# Side-chain preferences of an antibody Fv against a PemK/MazF family toxin

An aspartate on a helical stretch, with a glutamate beside it, gives this site a concentrated negative charge. Next to the pair lie strands bearing aromatic and aliphatic side chains, and a loop with consecutive glycines. The surface belongs to the target, a PemK/MazF family toxin of a type II toxin-antitoxin system from Candidatus Nitrosotenuis sp. DW1. All structures and binding effects described here are model predictions, and experiments might show something different.

Target sequence: MKKRVPKFEIRFEPGTIVHVSGGKFPGQEEQDHFYLIISEYSKIPANDTFICLPITSWESDDPFMIKINYNDLERGNLRKPSQVICDNIFTFLKEDVDSEKDKVTPIFYSKVTKLLKEKILKI

Starting antibody Fv: VH: EVQLVESGGGLVQPGGSLRLSCAASGFTLSNYFMSWVRQAPGKGLEWVSVIALLGEKNYADSVKGRFTISRHNSKNTLYLQMNSLRAEDTAVYYCARLYKSDTVWGQGTTVTVSS VL: DIVMTQSPSFLSASVGDRVTITCRASQGVKKNRLAWYQQKPGKAPKLLIYAASNLASGVPSRFSGSGSGTEFTLTISSLQPEDFATYYCQQRLLMVQYTFGQGTKLEIK

The predicted pose of the binder on its target:
Amino acid sequence: MKKRVPKFEIRFEPGTIVHVSGGKFPGQEEQDHFYLIISEYSKIPANDTFICLPITSWESDDPFMIKINYNDLERGNLRKPSQVICDNIFTFLKEDVDSEKDKVTPIFYSKVTKLLKEKILKI
Amino acid sequence: EVQLVESGGGLVQPGGSLRLSCAASGFTLSNYFMSWVRQAPGKGLEWVSVIALLGEKNYADSVKGRFTISRHNSKNTLYLQMNSLRAEDTAVYYCARLYKSDTVWGQGTTVTVSS
Amino acid sequence: DIVMTQSPSFLSASVGDRVTITCRASQGVKKNRLAWYQQKPGKAPKLLIYAASNLASGVPSRFSGSGSGTEFTLTISSLQPEDFATYYCQQRLLMVQYTFGQGTKLEIK
């Protein structure tokens, strides 16, 4: 009997937007379960995790949030105005992702990495 | 030969503080989600806190604001700083790596909060 | 908060009996996030079942797990003297947080 082969393989590449299922996180509304991948983190023994930033539809003037405009998305699959929360970094298990939703453009991703590098990590 | 060894437990008065340590060997502690789990005498297991790979932290509601999880990567050691201790914090405290099927538990260290 | 409630809280049974312990969650739980642990007096817990139904390494085949949604079951098909212990279900939440059931103490008559 052949092994079950997954129909889709989610790409955990930087710039990918994924939906993470399973409840509400501390400090988040019950909605807005999308995350922007910023690193495919892999340590021995397995490539089981990734690092990401939350995406919210909540409007804010927070200097660590970056607005996502429609032209910042390769597929246009976010139906609400959205912002990336760049100072709230999560490490998740890949098995907790239920779908790949979109990908940001390279130009938008560069804005995110610039903010991370200059304002948040300062290393 | 993966091991976790807790230390730093003891008797402390209510309102006092303790710092628990957990020395890891046989693996690099910062490559894993690491947890503290406690068990009050005659009671069940209660998850207390986790530290993730980049140092992200979370806590059970019962200890938020009073307990702080941390680690020292070059010493390969996990810590739990416990402040404003209460009688209900009396428990055996376990350091644990609980990810998937490859779990590791320490032997536990006992904290007794009593006047 | 997700509450994990085990039934029964206490169980007395004879060697050779089939034993069933139930864990009920206050909200739906994904199978890959559900585990069962055994704890003997004075010892740290030991993993029995992960992902609801997978036996951990070295666990005897008399142990099995099943269930989905809000109800999960641990079964011991033929109870042995060394199975005297307390059993816990555990759910993993996101960010690798955990919730344990209150435990089921199994005594052998």
């Amino acid at each position: 009997m052949k092994k079950r082969v997954p129909k889709f393989e989610i790409r955990f590449e930087p710039g990918t937007i994924v939906h993470v299922s399973g409840g509400k996180f501390p400090g988040q509304e019950e909605q807005d379960h999308f995350y922007l991948i910023i690193s495919e983190y892999s340590k021995i023994p397995a490539n089981d995790t990734f690092i990401c930033l939350p995406i919210t539809s909540w409007e804010s003037d927070d200097p660590f949030m970056i607005k996502i405009n429609y032209n910042d998305l390769e597929r246009g699959n976010l139906r609400k105005p959205s912002q990336v929360i760049c100072d709230n970094i999560f490490t998740f298990l890949k098995e907790d992702v239920d779908s790949e939703k979109d990908k940001v453009t390279p130009i938008f991703y560069s804005k995110v990495t610039k903010l991370l590098k200059e304002k948040i990590l300062k290393i | 030969e993966v091991q976790l060894v807790e230390s730093g437990g003891g008797l402390v008065q209510p309102g006092g503080s303790l710092r628990l340590s957990c020395a890891a060997s046989g693996f690099t502690l910062s490559n894993y989600f690491m947890s503290w789990v406690r068990q009050a005498p005659g009671k069940g297991l209660e998850w207390v806190s986790v530290i993730a790979l980049l140092g992200e932290k979370n806590y059970a509601d019962s200890v938020k604001g009073r307990f702080t999880i941390s680690r020292h990567n070059s010493k390969n050691t996990l810590y739990l700083q416990m402040n404003s201790l209460r009688a209900e914090d009396t428990a055996v405290y376990y350091c644990a790596r609980l990810y998937k099927s490859d779990t590791v538990w320490g032997q536990g260290t006992t904290v007794t909060v009593s006047s | 908060d997700i509450v994990m409630t085990q039934s029964p809280s206490f169980l007395s049974a004879s060697v050779g009996d089939r034993v069933t312990i139930t864990c009920r969650a206050s909200q739906g739980v994904k199978k890959n996030r559900l585990a069962w642990y055994q704890q003997k007096p004075g010892k740290a817990p030991k993993l029995l079942i992960y992902a609801a139904s997978n036996l951990a390494s070295g666990v005897p085949s008399r142990f099995s797990g099943s269930g989905s949604g809000t109800e999960f079951t641990l079964t011991i098909s033929s109870l042995q003297p060394e199975d005297f212990a307390t059993y816990y279900c555990q759910q993993r939440l996101l960010m690798v947080q955990y919730t344990f059931g209150q435990g089921t103490k199994l005594e052998i008559k």

Binder residues are labelled heavy or light, and numbering is sequential along each chain instead of following an antibody scheme. In the starting design, light Arg92 forms salt bridges with the target's acidic pair, Glu95 and Asp96, and light Arg33 also pairs with that aspartate. Light Leu94 and Met95 cover nonpolar surface nearby. Heavy Glu56 hydrogen-bonds to target Thr91, while heavy Tyr99 and Lys100 engage target Asp48. Each mutant is made from, and compared with, the best design so far, called the reference.

(1) Heavy Phe33 to Tyr, in CDR-H1, has a negative predicted effect, and the starting design remains the reference. The phenylalanine rests against target Thr91, but the mutant cannot be placed reliably, so the contacts of the tyrosine are unknown. Since tyrosine adds only a hydroxyl, one inference is that the ring tip has no room or no partner for a polar group.

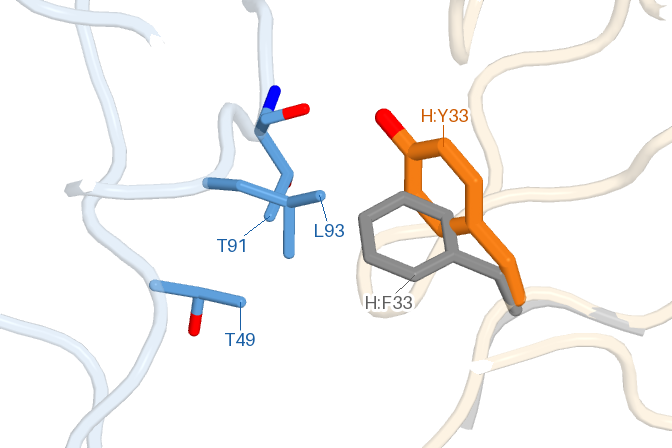
Heavy Phe33 to Tyr is laid onto the reference pose near target Thr49, Thr91 and Leu93, with the old side chain gray, the new one orange and target residues blue. In every panel, a dashed line is a polar contact in that particular model; the description keeps to bonds found in a majority of the models.

(2) With light Leu93 to Thr, in CDR-L3, predicted affinity rises, and the mutant becomes the reference. The leucine has no consistent contact with the target, whereas threonine grazes target Gly22 and Gly23. Elsewhere, light Asn32 gains a hydrogen bond to target Asp96, light Arg33 packs against the same aspartate, and light Leu94 reaches target Phe92. The smaller side chain may let the light-chain loops settle closer, so that the benefit comes mainly through its neighbours.

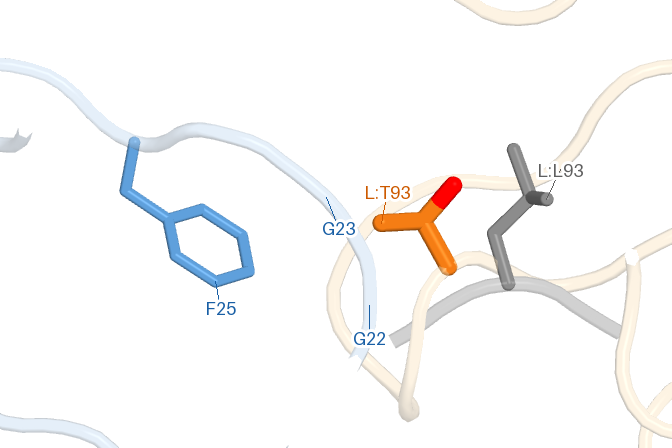
Light Leu93 to Thr is shown beside target Gly22, Gly23 and Phe25.

(3) Heavy Lys100 to Gly, in CDR-H3, makes predicted affinity fall sharply and is not kept. In the reference, the lysine forms salt bridges with target Asp48 and Glu95 and lies against target Leu93 and Glu95. No dependable binding arrangement emerges for the mutant. Glycine removes both the positive charge and the aliphatic stem, and may also loosen the loop; any of these could contribute.

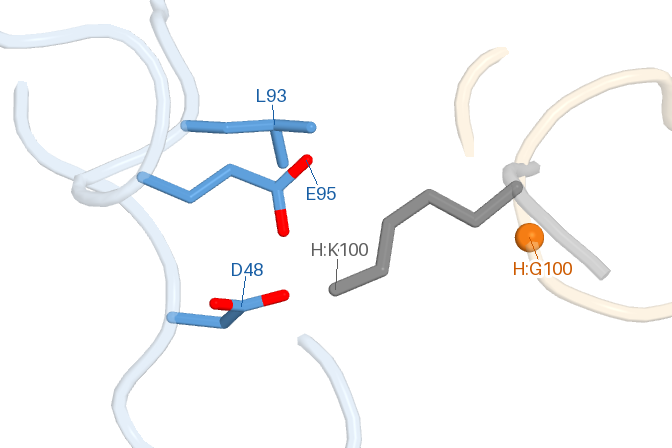
Heavy Lys100 to Gly is overlaid on the reference pose with target Asp48, Leu93 and Glu95.

(4) For heavy Leu53 to Arg, in CDR-H2, the predicted effect is negative, and leucine stays. The leucine only brushes target Lys43, Ile44, Thr49 and Thr91, while arginine hydrogen-bonds to target Thr49 and leans on target Ile51. However, the binder shifts: heavy Tyr99 loses its hydrogen bond to target Asp48, and heavy Lys100 loses its salt bridges to target Asp48 and Glu95. The local gain appears to be outweighed by the disturbance of CDR-H3.

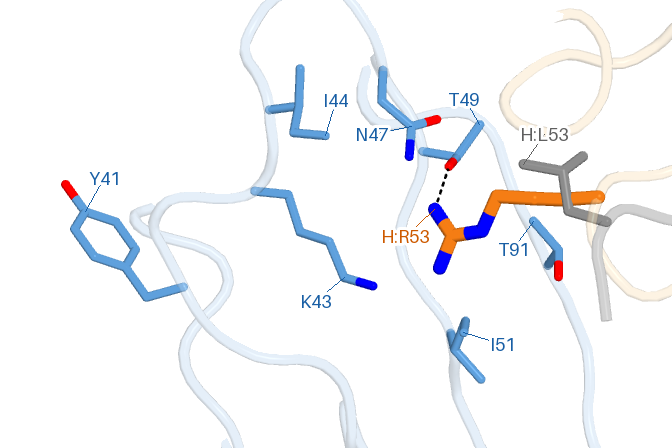
Heavy Leu53 to Arg appears among target residues including Lys43, Ile44, Thr49, Ile51 and Thr91.

(5) Changing heavy Tyr99 to His, in CDR-H3, has a strongly negative predicted effect, so the reference stands. Tyrosine donates a hydrogen bond to target Asp48 and packs against target Leu93, whereas the placement of the histidine mutant is uncertain. With the surrounding residues as they are in this reference, the smaller, more polar ring may be unable to fill both roles.

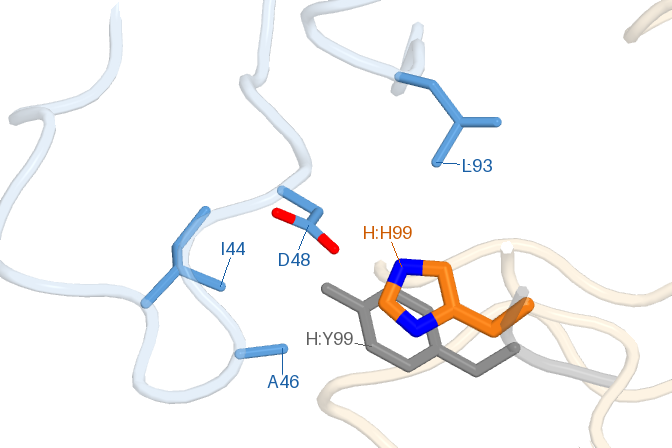
Heavy Tyr99 to His is drawn with target Ile44, Ala46, Asp48 and Leu93.

(6) Light Thr93 to Phe makes predicted affinity fall, and threonine is retained. Its faint contact with target Gly22 and Gly23 disappears, and the phenyl ring finds no lasting partner. Together with the original leucine, this suggests that bulk is unhelpful beside the target's glycine loop.

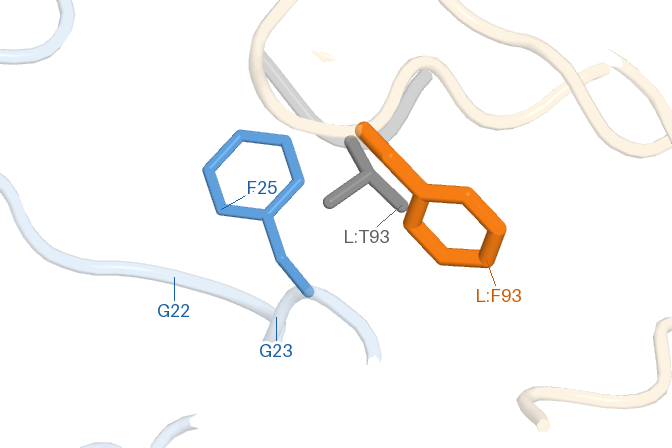
Light Thr93 to Phe is seen with target Gly22, Gly23 and Phe25.

(7) This mutant combines heavy Asn31 to His, heavy Leu54 to Met, heavy Tyr99 to His and light Leu94 to Pro. The predicted effect is positive, and all four changes enter the reference. In CDR-H1, heavy His31 keeps the contact with target Lys43 and adds Ile44. In CDR-H2, the longer, flexible heavy Met54 extends from target Ile51 to Ile89. Heavy His99 preserves the hydrogen bond to target Asp48 but gives up target Leu93, which heavy Phe33 now covers. In CDR-L3, light Pro94 holds on to target Val20, Phe92 and Asp96 and exchanges Phe25 for Gly22. Heavy Glu56 also gains packing against target Phe90, while light Lys30 and Asn32 lose hydrogen bonds to target Ser21 and Glu95, respectively. Broader nonpolar contact and a stiffer CDR-L3 are plausible reasons for the gain, but no single change can be credited. Heavy His99, very damaging alone, is tolerated in this company, so the effect of a change can depend on its background.

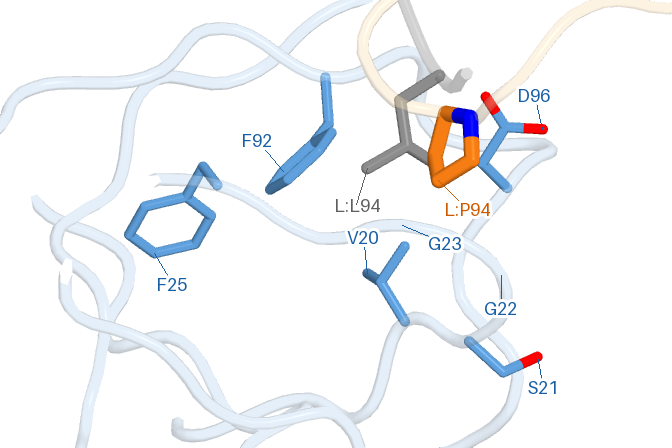
Light Leu94 to Pro is shown with target residues including Val20, Gly22, Phe25, Phe92 and Asp96.

(8) On changing light Thr93 to His, predicted affinity falls steeply, and the mutant is set aside. The threonine has no persistent target contact in this reference, and the mutant yields no trustworthy pose, so contacts do not explain the loss. The result does fit the inference that this position needs a small residue, perhaps to preserve the shape of the loop.

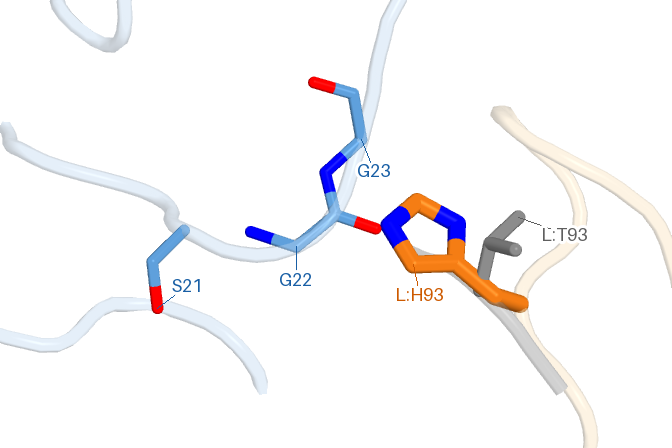
Light Thr93 to His is superimposed on the reference pose near target Ser21, Gly22 and Gly23.

(9) Heavy Tyr32 to Leu, heavy Phe33 to Asp, light Asn32 to Glu and light Pro94 to Arg together have a strongly negative predicted effect, and none is kept. In the reference, heavy Tyr32 skims target Pro45, and heavy Phe33 covers target Thr91 and Leu93. Light Asn32 hydrogen-bonds to target Asp96 and the backbone of Glu95, and light Pro94 sits among target Val20, Gly22, Phe92 and Asp96. The mutant cannot be positioned with confidence. Charges placed on largely nonpolar surface and a carboxylate next to the acidic pair are both likely liabilities, although their shares cannot be separated.

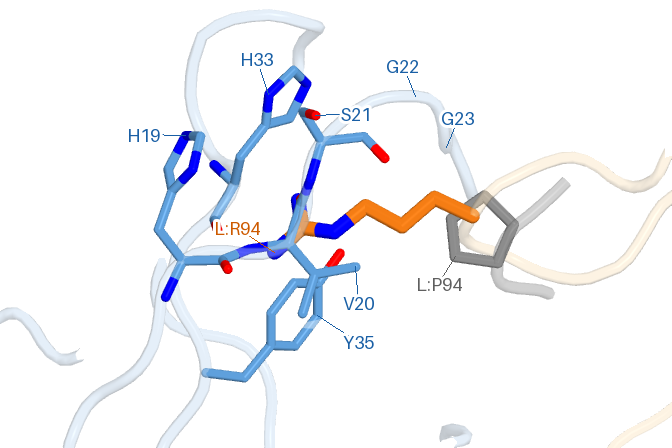
Light Pro94 to Arg is laid onto the reference pose with target residues including Val20, Gly22, His33 and Tyr35.

(10) Heavy Thr103 to Ser, in CDR-H3, leaves predicted affinity essentially unchanged, and the reference keeps threonine. Neither side chain engages the target consistently. Heavy His31 loses contact with target Lys43, heavy Lys100 comes away from target Leu93, and a salt bridge between light Lys30 and target Asp98 lapses. These interactions therefore seem to carry little weight.

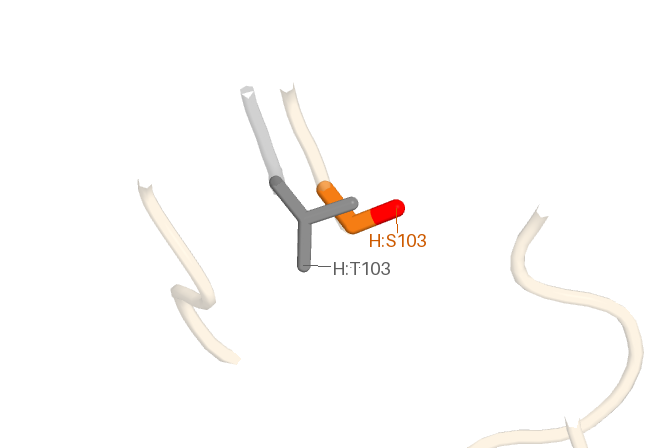
Heavy Thr103 to Ser is shown with no target residue close enough to draw.

(11) Light Pro94 to Phe brings a large fall in predicted affinity, so proline stays. Phenylalanine still meets target Val20 and Phe92, but trades target Gly22 and Asp96 for Gly23 and Lys24. Light Arg33 loses its hydrogen bond to the backbone of target Asp96. Light Lys30 also parts from target Asp98 and touches Ser21, and heavy Lys100 leaves target Leu93. The large ring probably disturbs the fit around the target's Asp96, and losing proline's backbone restraint may add to the cost.

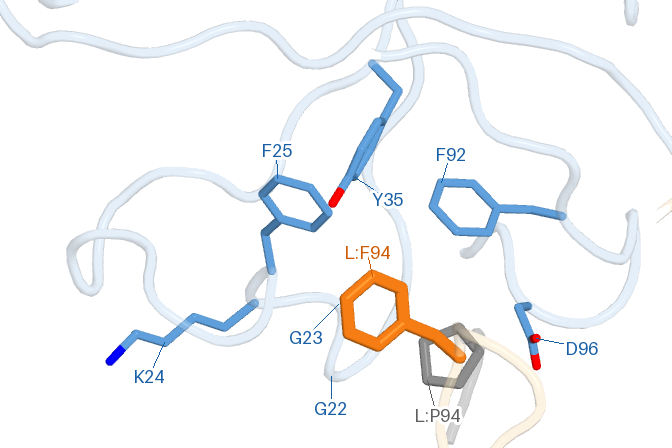
Light Pro94 to Phe appears with target residues including Gly22, Gly23, Lys24, Phe92 and Asp96.

(12) For heavy Tyr32 to Leu on its own, the predicted effect is large and negative, and the change is dropped. Tyrosine makes only glancing contact with target Pro45, and leucine makes none that persists. Heavy Leu53 gains contact with target Ile51, while the losses elsewhere match those of the neutral serine mutant. The contacts thus fail to account for the size of the effect; the aromatic ring may instead support the conformation of CDR-H1.

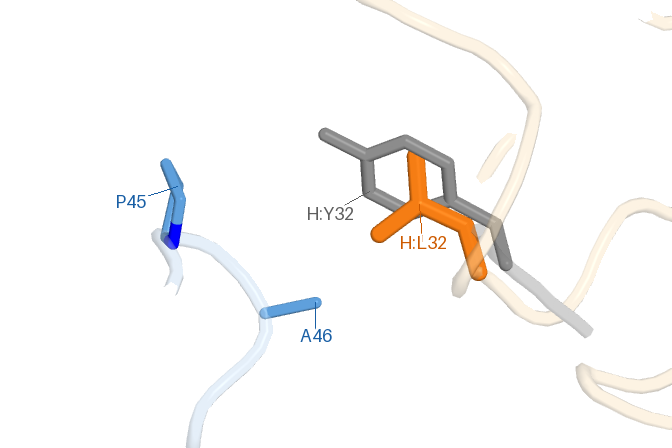
Heavy Tyr32 to Leu is drawn beside target Pro45 and Ala46.

(13) With heavy Asn58 to Tyr, in CDR-H2, predicted affinity rises, giving a new reference. Asparagine has no stable target contact, whereas tyrosine just reaches target Phe90. Heavy His31 and Lys100 again lose their packing against target Lys43 and Leu93, respectively. An aromatic ring may help to cover the edge of the nonpolar strand surface, though so faint a contact is at best a partial explanation.

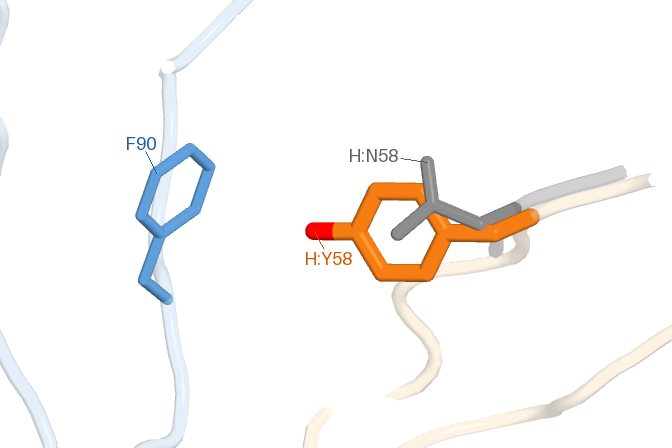
Heavy Asn58 to Tyr is shown next to target Phe90.

(14) Heavy Leu53 to Gln is combined with light Lys30 to Gly, light Arg92 to Tyr and light Pro94 to Thr. Predicted affinity falls sharply, and the reference is unchanged. Before the changes, heavy Leu53 rests on target Thr91, light Lys30 pairs with target Asp98, light Arg92 bridges target Glu95 and Asp96, and light Pro94 lies against target Val20, Gly22, Phe92 and Asp96. The mutant has no well-defined binding mode. Removing positive charge opposite an acidic surface is a likely cause, but no one change is isolated.

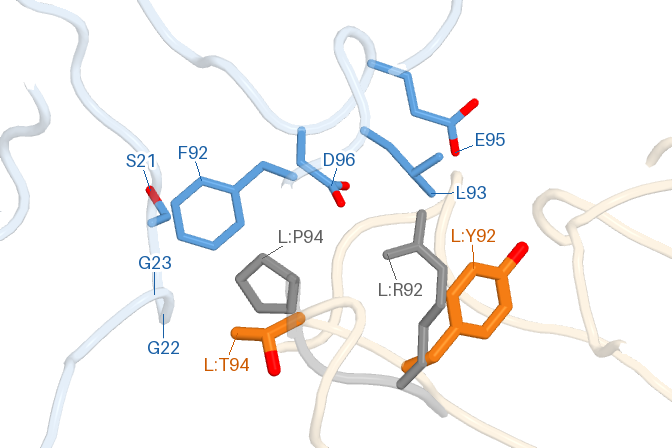
Light Pro94 to Thr and light Arg92 to Tyr are overlaid on the reference pose with target residues including Gly22, Phe92, Glu95 and Asp96.

The best design overall is mutant 13, which carries heavy His31, Met54, Tyr58 and His99 with light Thr93 and Pro94. Its predicted affinity is far above that of the starting design, and its interface is modelled with moderate confidence.

Final design: VH: EVQLVESGGGLVQPGGSLRLSCAASGFTLSHYFMSWVRQAPGKGLEWVSVIALMGEKYYADSVKGRFTISRHNSKNTLYLQMNSLRAEDTAVYYCARLHKSDTVWGQGTTVTVSS VL: DIVMTQSPSFLSASVGDRVTITCRASQGVKKNRLAWYQQKPGKAPKLLIYAASNLASGVPSRFSGSGSGTEFTLTISSLQPEDFATYYCQQRTPMVQYTFGQGTKLEIK

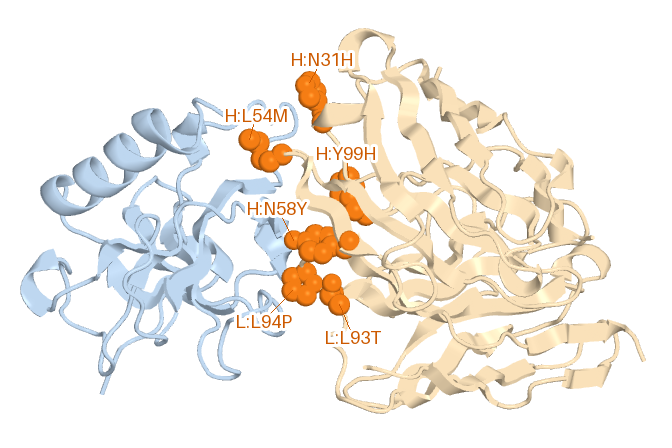
The whole final complex is shown with the target pale blue, the binder pale orange and the side chains that differ from the start as orange spheres.

Against this target, the predictions favor positive charge facing the acidic pair: light Arg33, light Arg92 and heavy Lys100 form the salt bridges at target Glu95 and Asp96, supported by hydrogen bonds from neutral light Asn32. Of these, only the lysine is tested alone. On the neighbouring strands, the favored design uses nonpolar side chains at heavy Phe33, Leu53 and Met54 and light Met95, with heavy Glu56 hydrogen-bonding to target Thr91 and aromatic heavy Tyr58 near target Phe90. Beside the glycine loop, the predictions favor compact residues such as light Thr93 and Pro94, and they favor keeping heavy Tyr32 despite its scant contact. They disfavor rings at light position 93, phenylalanine at light 94, a hydroxyl on the ring at heavy 33, histidine at heavy 99 without accompanying changes, and an arginine at heavy 53 whose new contacts come at the expense of existing salt bridges.